The target is thioredoxin from an Oscillospiraceae bacterium.

Target sequence: MTELTQKNYHAEVENSGIPVLIEFSANPTLPAELTEKYQDQCKFCRVDVSKQALFAKKFELVHLPTSILLHDGKIVQRISGKRSDAQWKKILNLD

Starting nanobody, numbered sequentially like the target: EVQLVESGGGLVQAGGSLRLSCVASGIIVSEYVMAWYRQPPGNERDWVATIGKNWERYADSVKGRFTVSRDNAKNTLYLQMNSLEPEDTATYYCWDYRSKIWGQGTLVTVSS

All structures and binding outcomes here are computed, not measured.

Q: The first candidate changes the binder's Arg57 to Tyr and Lys100 to Arg. Arg57, in CDR2, forms a salt bridge with target Asp72, while Lys100, in CDR3, grazes target Gln39. Could these replacements weaken the predicted interaction?

A: Yes, they likely weaken it greatly, and no reliable pose emerges. Arginine preserves the charge at 100, but neutral tyrosine cannot form a salt bridge, making position 57 the likelier cause. The starting design remains the running best.

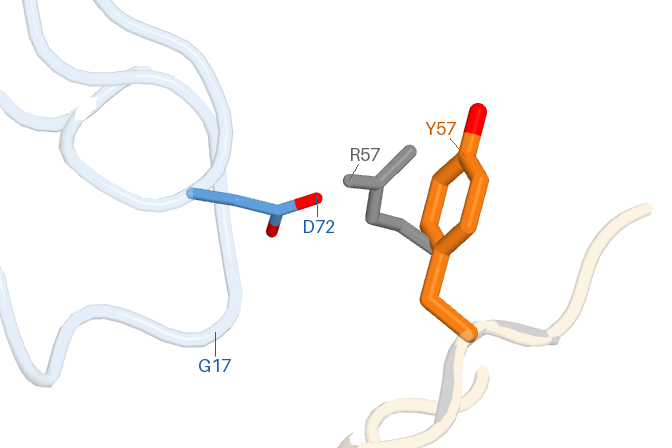
Arg57 to Tyr, overlaid on the earlier pose near target Gly17 and Asp72, with the old side chain gray, the new one orange and target residues blue. Each close-up shows one of several predicted models, with close polar atoms joined by dashes; the text follows the consensus of the predictions, so the two can differ.

Q: Binder Tyr97, in CDR3, lies against target Gly17, Ile18 and Asp40 and hydrogen-bonds to the Gly17 backbone. Should changing Tyr97 to Arg, along with Arg57 to His, be avoided?

A: Yes, predicted binding drops sharply, with no dependable placement. Histidine is short and mostly uncharged, a poor partner for Asp72, and a flexible arginine may not cover the surface as a ring does.

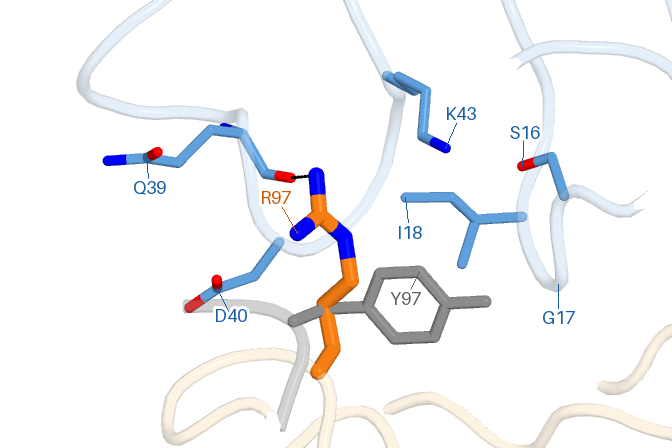
Tyr97 to Arg among target Ser16, Gly17, Ile18, Gln39, Asp40 and Lys43.

Q: Binder Val33, in CDR1, rests against target Asp40. What is the net predicted effect of Val33 to Tyr, with Arg57 to Tyr again removing the charge facing Asp72?

A: A large net loss, and the pose is uncertain. A bulky ring may crowd Asp40, although the missing salt bridge could be explanation enough.

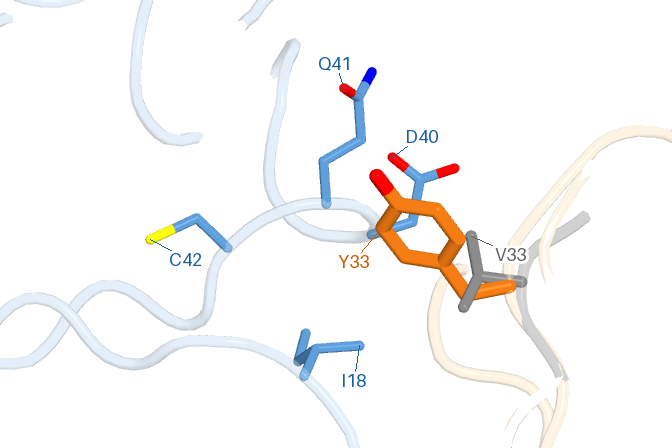
Val33 to Tyr, overlaid on the earlier pose beside target Ile18, Asp40, Gln41 and Cys42.

Q: Binder Thr50, in CDR2, hydrogen-bonds to the target's Gly17 backbone. Arg98, in CDR3, lies against target Asp40, forms a salt bridge with it and hydrogen-bonds to the Lys37 backbone. Could Thr50 to Asn and Arg98 to Asn weaken the modelled interaction?

A: Yes, severely, leaving no trustworthy pose. Asparagine can make hydrogen bonds, but it lacks arginine's reach and charge, and it may not reproduce threonine's geometry.

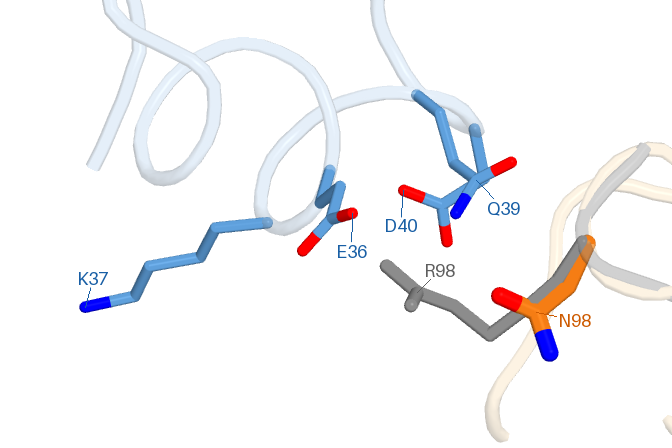
Arg98 to Asn, overlaid on the earlier pose near target Glu36, Lys37, Gln39 and Asp40.

Q: Binder Arg57 and Arg98 pair with target Asp72 and Asp40, respectively. Should Arg57 to Gly with Arg98 to Lys be avoided?

A: Yes, expected binding falls steeply, and the complex is unresolved. Glycine offers Asp72 no side chain. Lysine stays positive but lacks the flat guanidinium group that lets arginine bond in several directions, so either replacement could contribute.

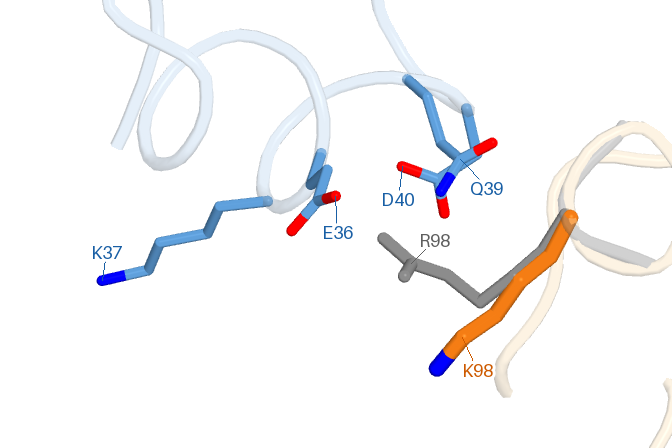
Arg98 to Lys, overlaid on the earlier pose near target Glu36, Lys37, Gln39 and Asp40.

Q: Binder Tyr97 and Arg98 both touch target Asp40. What is the net predicted effect of Tyr97 to Leu with Arg98 to Lys?

A: A heavy net loss, without a credible pose. Arg57 is intact here, so its salt bridge is apparently insufficient alone. Leucine is hydrophobic but has no hydroxyl to offer the target backbone.

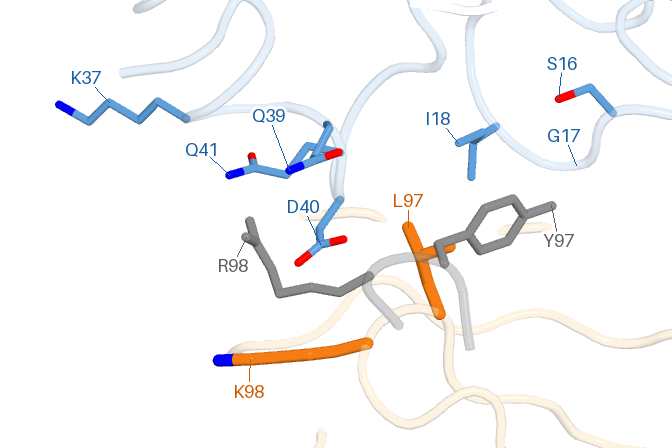
Tyr97 to Leu and Arg98 to Lys beside target Ser16, Gly17, Ile18, Lys37, Gln39, Asp40 and Gln41.

Q: Binder Arg98 engages target Lys37 and Asp40, whereas Lys100 only brushes Gln39. Could Arg98 to His and Lys100 to Ser weaken the predicted interaction?

A: Yes, considerably, and no convincing arrangement appears. Both replacements remove positive charge near Asp40. Arg98 makes the closer contacts, so its loss probably matters more.

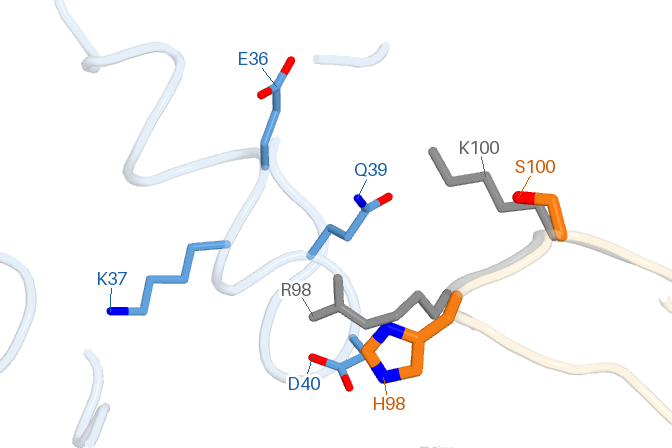
Arg98 to His and Lys100 to Ser, overlaid on the earlier pose near target Glu36, Lys37, Gln39 and Asp40.

Q: Binder Arg57 faces target Asp72, and Tyr97 lies against Asp40. Should Arg57 to Asp with Tyr97 to Glu be avoided?

A: Yes, modelled binding is far weaker, with no settled pose. Each replacement would put a negative charge beside a target aspartate, so repulsion plausibly adds to the lost contacts.

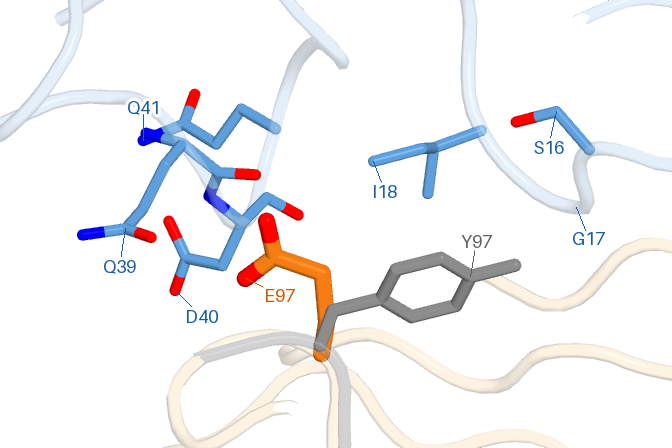
Tyr97 to Glu, overlaid on the earlier pose among target Ser16, Gly17, Ile18, Gln39, Asp40 and Gln41.

Q: What is the net predicted effect of changing binder Tyr97 to Phe, at the target's Gly17 backbone, and Arg57 to Gly, opposite Asp72?

A: A large net loss, and the placement is unreliable. Phenylalanine keeps the ring and drops only the hydroxyl. The salt bridge goes too, however, so this does not establish that the hydroxyl is essential.

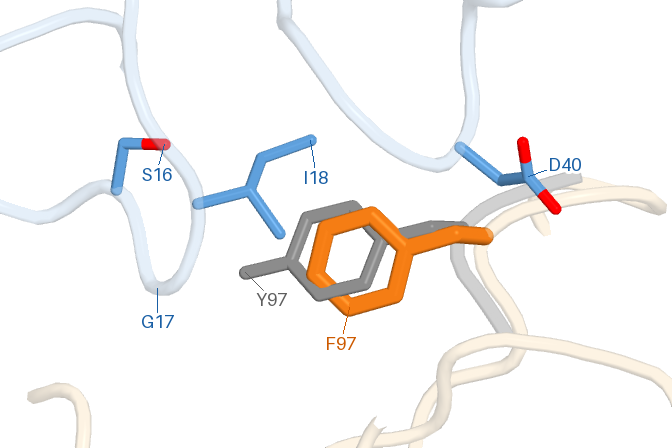
Tyr97 to Phe, overlaid on the earlier pose beside target Ser16, Gly17, Ile18 and Asp40.

Q: Binder Lys53, in CDR2, has no lasting target contact, while Tyr97 covers Gly17, Ile18 and Asp40. Could Lys53 to Ser and Tyr97 to Arg weaken the computed interaction?

A: Yes, greatly, again without a dependable pose. Since Lys53 has no steady contact to lose, suspicion falls mainly on removing the tyrosine. The starting design is still the running best.

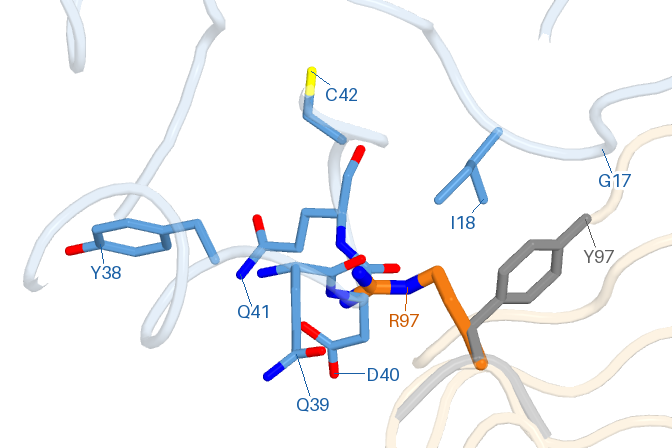
Tyr97 to Arg, overlaid on the earlier pose near target Gly17, Ile18, Tyr38, Gln39, Asp40, Gln41 and Cys42.

Q: Binder Val33 touches target Asp40, and Asn54, in CDR2, has no regular partner. Should Val33 to Ala with Asn54 to Lys be avoided?

A: No, it boosts predicted binding, and this candidate becomes the running best, carrying both replacements forward. The Ala33 backbone hydrogen-bonds to Asp40, and neighboring binder Tyr32 now leans on that aspartate. A smaller side chain may let CDR1 approach more closely. Lys54 makes no steady contact, though a contribution from its charge cannot be excluded.

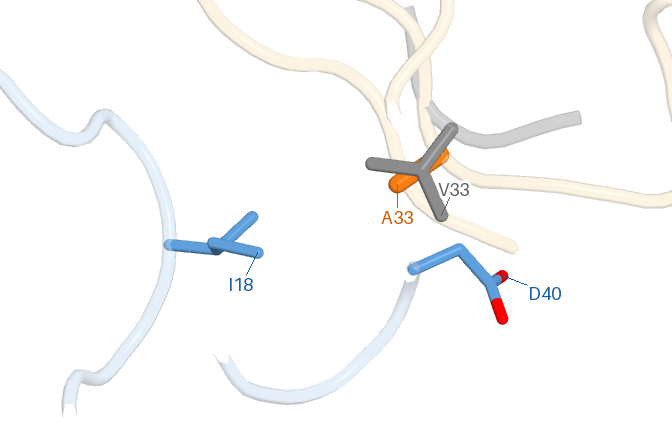
Val33 to Ala beside target Ile18 and Asp40.

Q: In the running best, binder Tyr32 and Tyr97 both touch target Asp40. Tyr97 still covers Gly17 and Ile18, but now hydrogen-bonds to the Ser16 backbone. What is the net predicted effect of Tyr32 to Glu with Tyr97 to Trp?

A: A steep net loss, with no reliable pose. Glutamate may repel Asp40, while tryptophan is bulkier than tyrosine and cannot place a hydrogen-bond donor in the same spot.

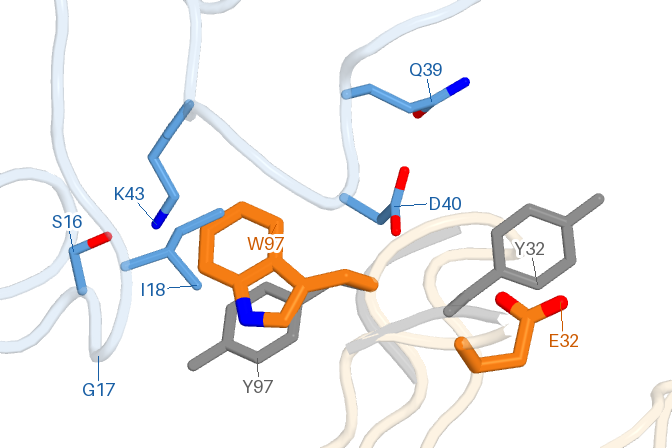
Tyr97 to Trp and Tyr32 to Glu, overlaid on the earlier pose near target Ser16, Gly17, Ile18, Gln39, Asp40 and Lys43.

Q: Binder Ala33 bonds through its backbone to target Asp40, and Lys100 skims Gln39. Could Ala33 to Val and Lys100 to Arg weaken the modelled interaction?

A: Yes, they likely weaken it. Val33 rests on Asp40 without the backbone bond, and Tyr32 loses its contact there, although Arg98 gains packing against Asp40. Arg100 merely skims Gln39, as lysine did. This suggests that the smaller residue suits position 33, and Ala33 stays.

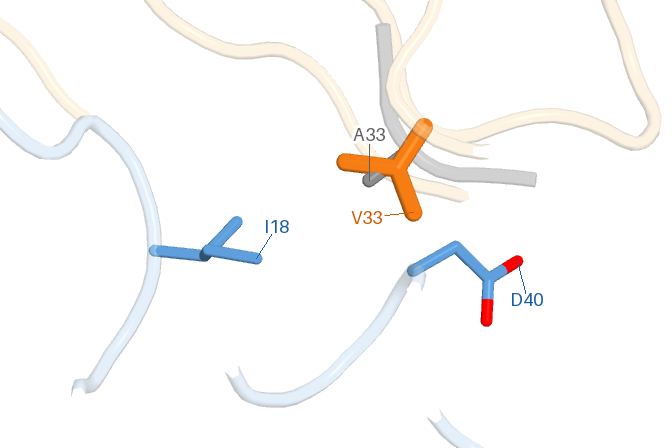
Ala33 to Val beside target Ile18 and Asp40.

Q: Binder Tyr32 leans on target Asp40, and Arg57 pairs with Asp72. Should Tyr32 to Arg with Arg57 to Tyr be avoided?

A: Yes, predicted binding drops sharply, and the pose is uncertain. Every candidate lacking Arg57 so far has fared this way, which points to the lost salt bridge and leaves the effect of Arg32 open.

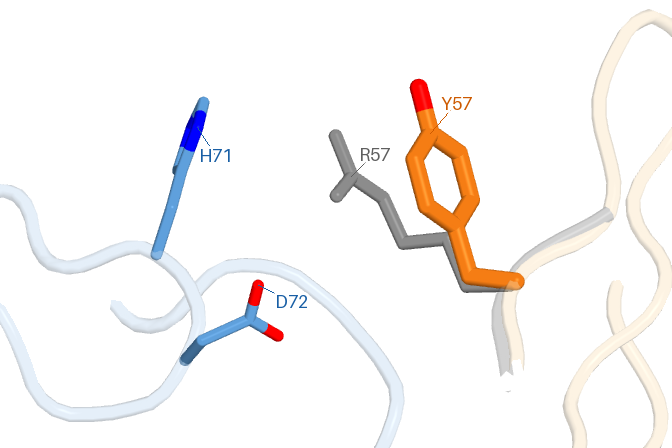
Arg57 to Tyr, overlaid on the earlier pose near target His71 and Asp72.

Q: Binder Tyr32 touches target Asp40, while Gly52, in CDR2, has no stable contact. What is the net predicted effect of Tyr32 to Arg with Gly52 to Thr?

A: A net gain, and both replacements join the running best. Neither new residue touches the target steadily, and the Ala33 backbone bond disappears. Instead, binder Lys54 forms a salt bridge with target Asp95 and hydrogen-bonds to the Asn93 backbone, while binder Trp55 settles against Ile18. Threonine, less flexible than glycine, may shape CDR2 for these contacts, but its effect cannot be separated from that of Arg32.

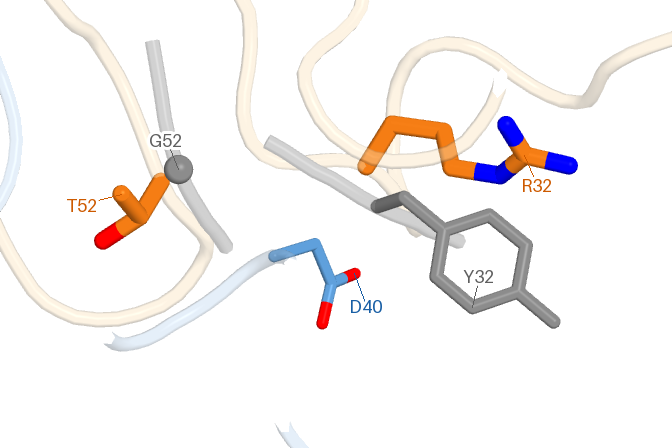
Tyr32 to Arg and Gly52 to Thr, shown with target Asp40.

Q: Binder Thr50 now both touches target Gly17 and bonds to its backbone, while Tyr97 bonds to Ser16 and covers Gly17, Ile18 and Asp40. Could Thr50 to His and Tyr97 to Gln weaken the predicted interaction?

A: Yes, greatly. His50 contacts Gly17 and Ile18, and Gln97 only Ile18, with neither keeping its hydrogen bond. Binder Arg98 gains contact with Gln39 but loses its bond to Lys37, and framework Tyr37 loses its bond to Ser16. Contact alone seems a poor substitute for these bonds to the target backbone.

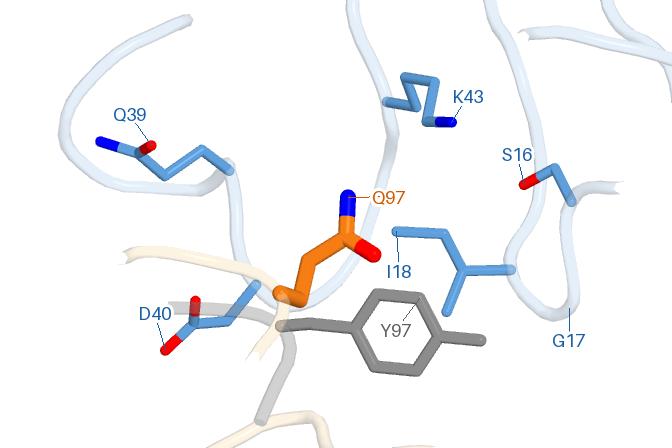
Tyr97 to Gln among target Ser16, Gly17, Ile18, Gln39, Asp40 and Lys43.

Q: Binder Thr50 holds target Gly17, and Arg57 now rests on His71 as well as pairing with Asp72. Should Thr50 to Ala with Arg57 to Glu be avoided?

A: Yes, computed binding falls a long way, leaving no credible pose. Alanine lacks threonine's hydroxyl, and glutamate probably turns attraction to Asp72 into repulsion.

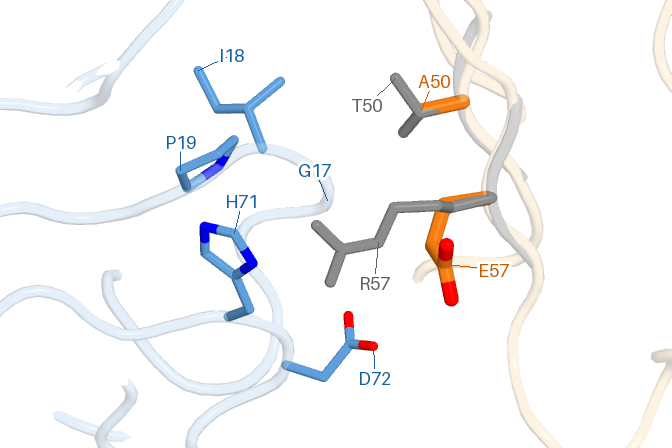
Arg57 to Glu and Thr50 to Ala, overlaid on the earlier pose near target Gly17, Ile18, Pro19, His71 and Asp72.

Q: Binder Tyr97 and Arg98 share target Asp40 and bond to the Ser16 and Lys37 backbones, respectively. What is the net predicted effect of Tyr97 to Leu with Arg98 to Gly?

A: A large net loss. Leu97 still touches Ile18 and Asp40 but makes no hydrogen bond, Gly98 has no steady contact, and binder Tyr37 releases Ser16. Binder Trp47 gains contact with target Asp72, and binder Asp60 pairs with target Lys74, but these apparently cannot replace the CDR3 contacts.

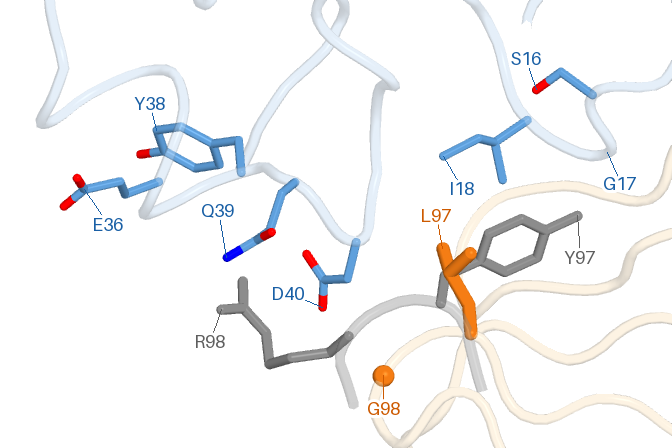
Tyr97 to Leu and Arg98 to Gly near target Ser16, Gly17, Ile18, Glu36, Tyr38, Gln39 and Asp40.

Q: Binder Tyr97 covers the target's Gly17 and Ile18, and Arg98 supplies the salt bridge to Asp40. Could Tyr97 to Arg and Arg98 to Gln weaken the predicted interaction?

A: Yes, substantially. Arg97 keeps the Ser16 bond and touches Ile18 and Asp40, but sits near the target's positive Lys43, while Gln98 hardly reaches Asp40. Binder Trp47 meets Asp72, and binder Asp60 pairs with Lys74 but also approaches the negative Asp72. Shifting the arginine by one position seems to trade a salt bridge for repulsion.

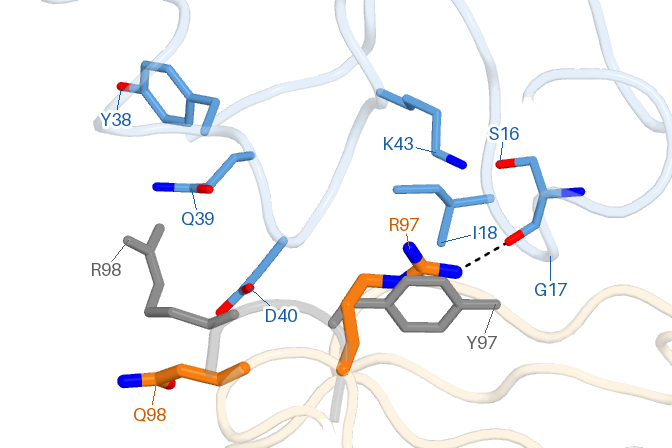
Tyr97 to Arg and Arg98 to Gln near target Ser16, Gly17, Ile18, Tyr38, Gln39, Asp40 and Lys43.

The best design overall carries Tyr32 to Arg, Val33 to Ala, Gly52 to Thr and Asn54 to Lys. It is predicted to bind far better than the start, with moderate confidence in its interface.

Final sequence: EVQLVESGGGLVQAGGSLRLSCVASGIIVSERAMAWYRQPPGNERDWVATITKKWERYADSVKGRFTVSRDNAKNTLYLQMNSLEPEDTATYYCWDYRSKIWGQGTLVTVSS

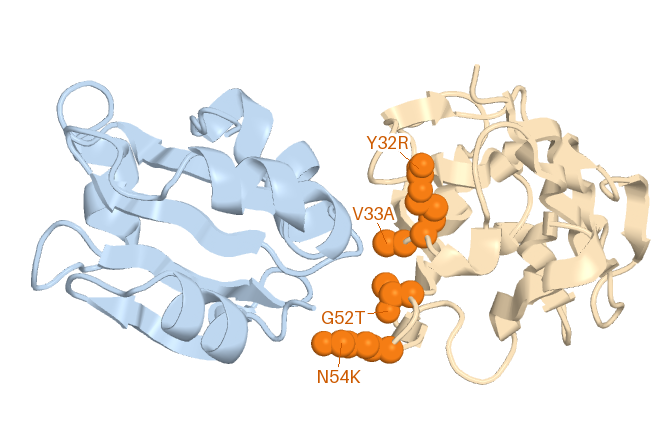
The whole final complex, with the target pale blue, the binder pale orange and side chains that differ from the start as orange spheres.

The predictions favor a binder that hydrogen-bonds to the target's loop at Asn15 to Gly17 and meets the surrounding aspartates with positive charge. Binder Tyr37 and Thr50 bond to that stretch of backbone, the backbones of framework Arg45 and Trp47 bond to Asn15, and Tyr97 combines a bond to Ser16 with a ring over Gly17, Ile18 and Asp40. Long, positive side chains suit binder positions 57, 98 and 54, where arginines meet Asp72 and Asp40 and a lysine meets Asp95. A small alanine at 33 fits against Asp40, and Trp55 covers Ile18 and Pro19. Arg32 and Thr52 are favored together, apparently for indirect reasons.

The predictions argue against acids facing the target's aspartates, bulk at binder position 33, and replacing Thr50, Arg57, Tyr97 or Arg98, even with similar residues. Because every candidate pairs its replacements, these preferences for individual positions remain inferences.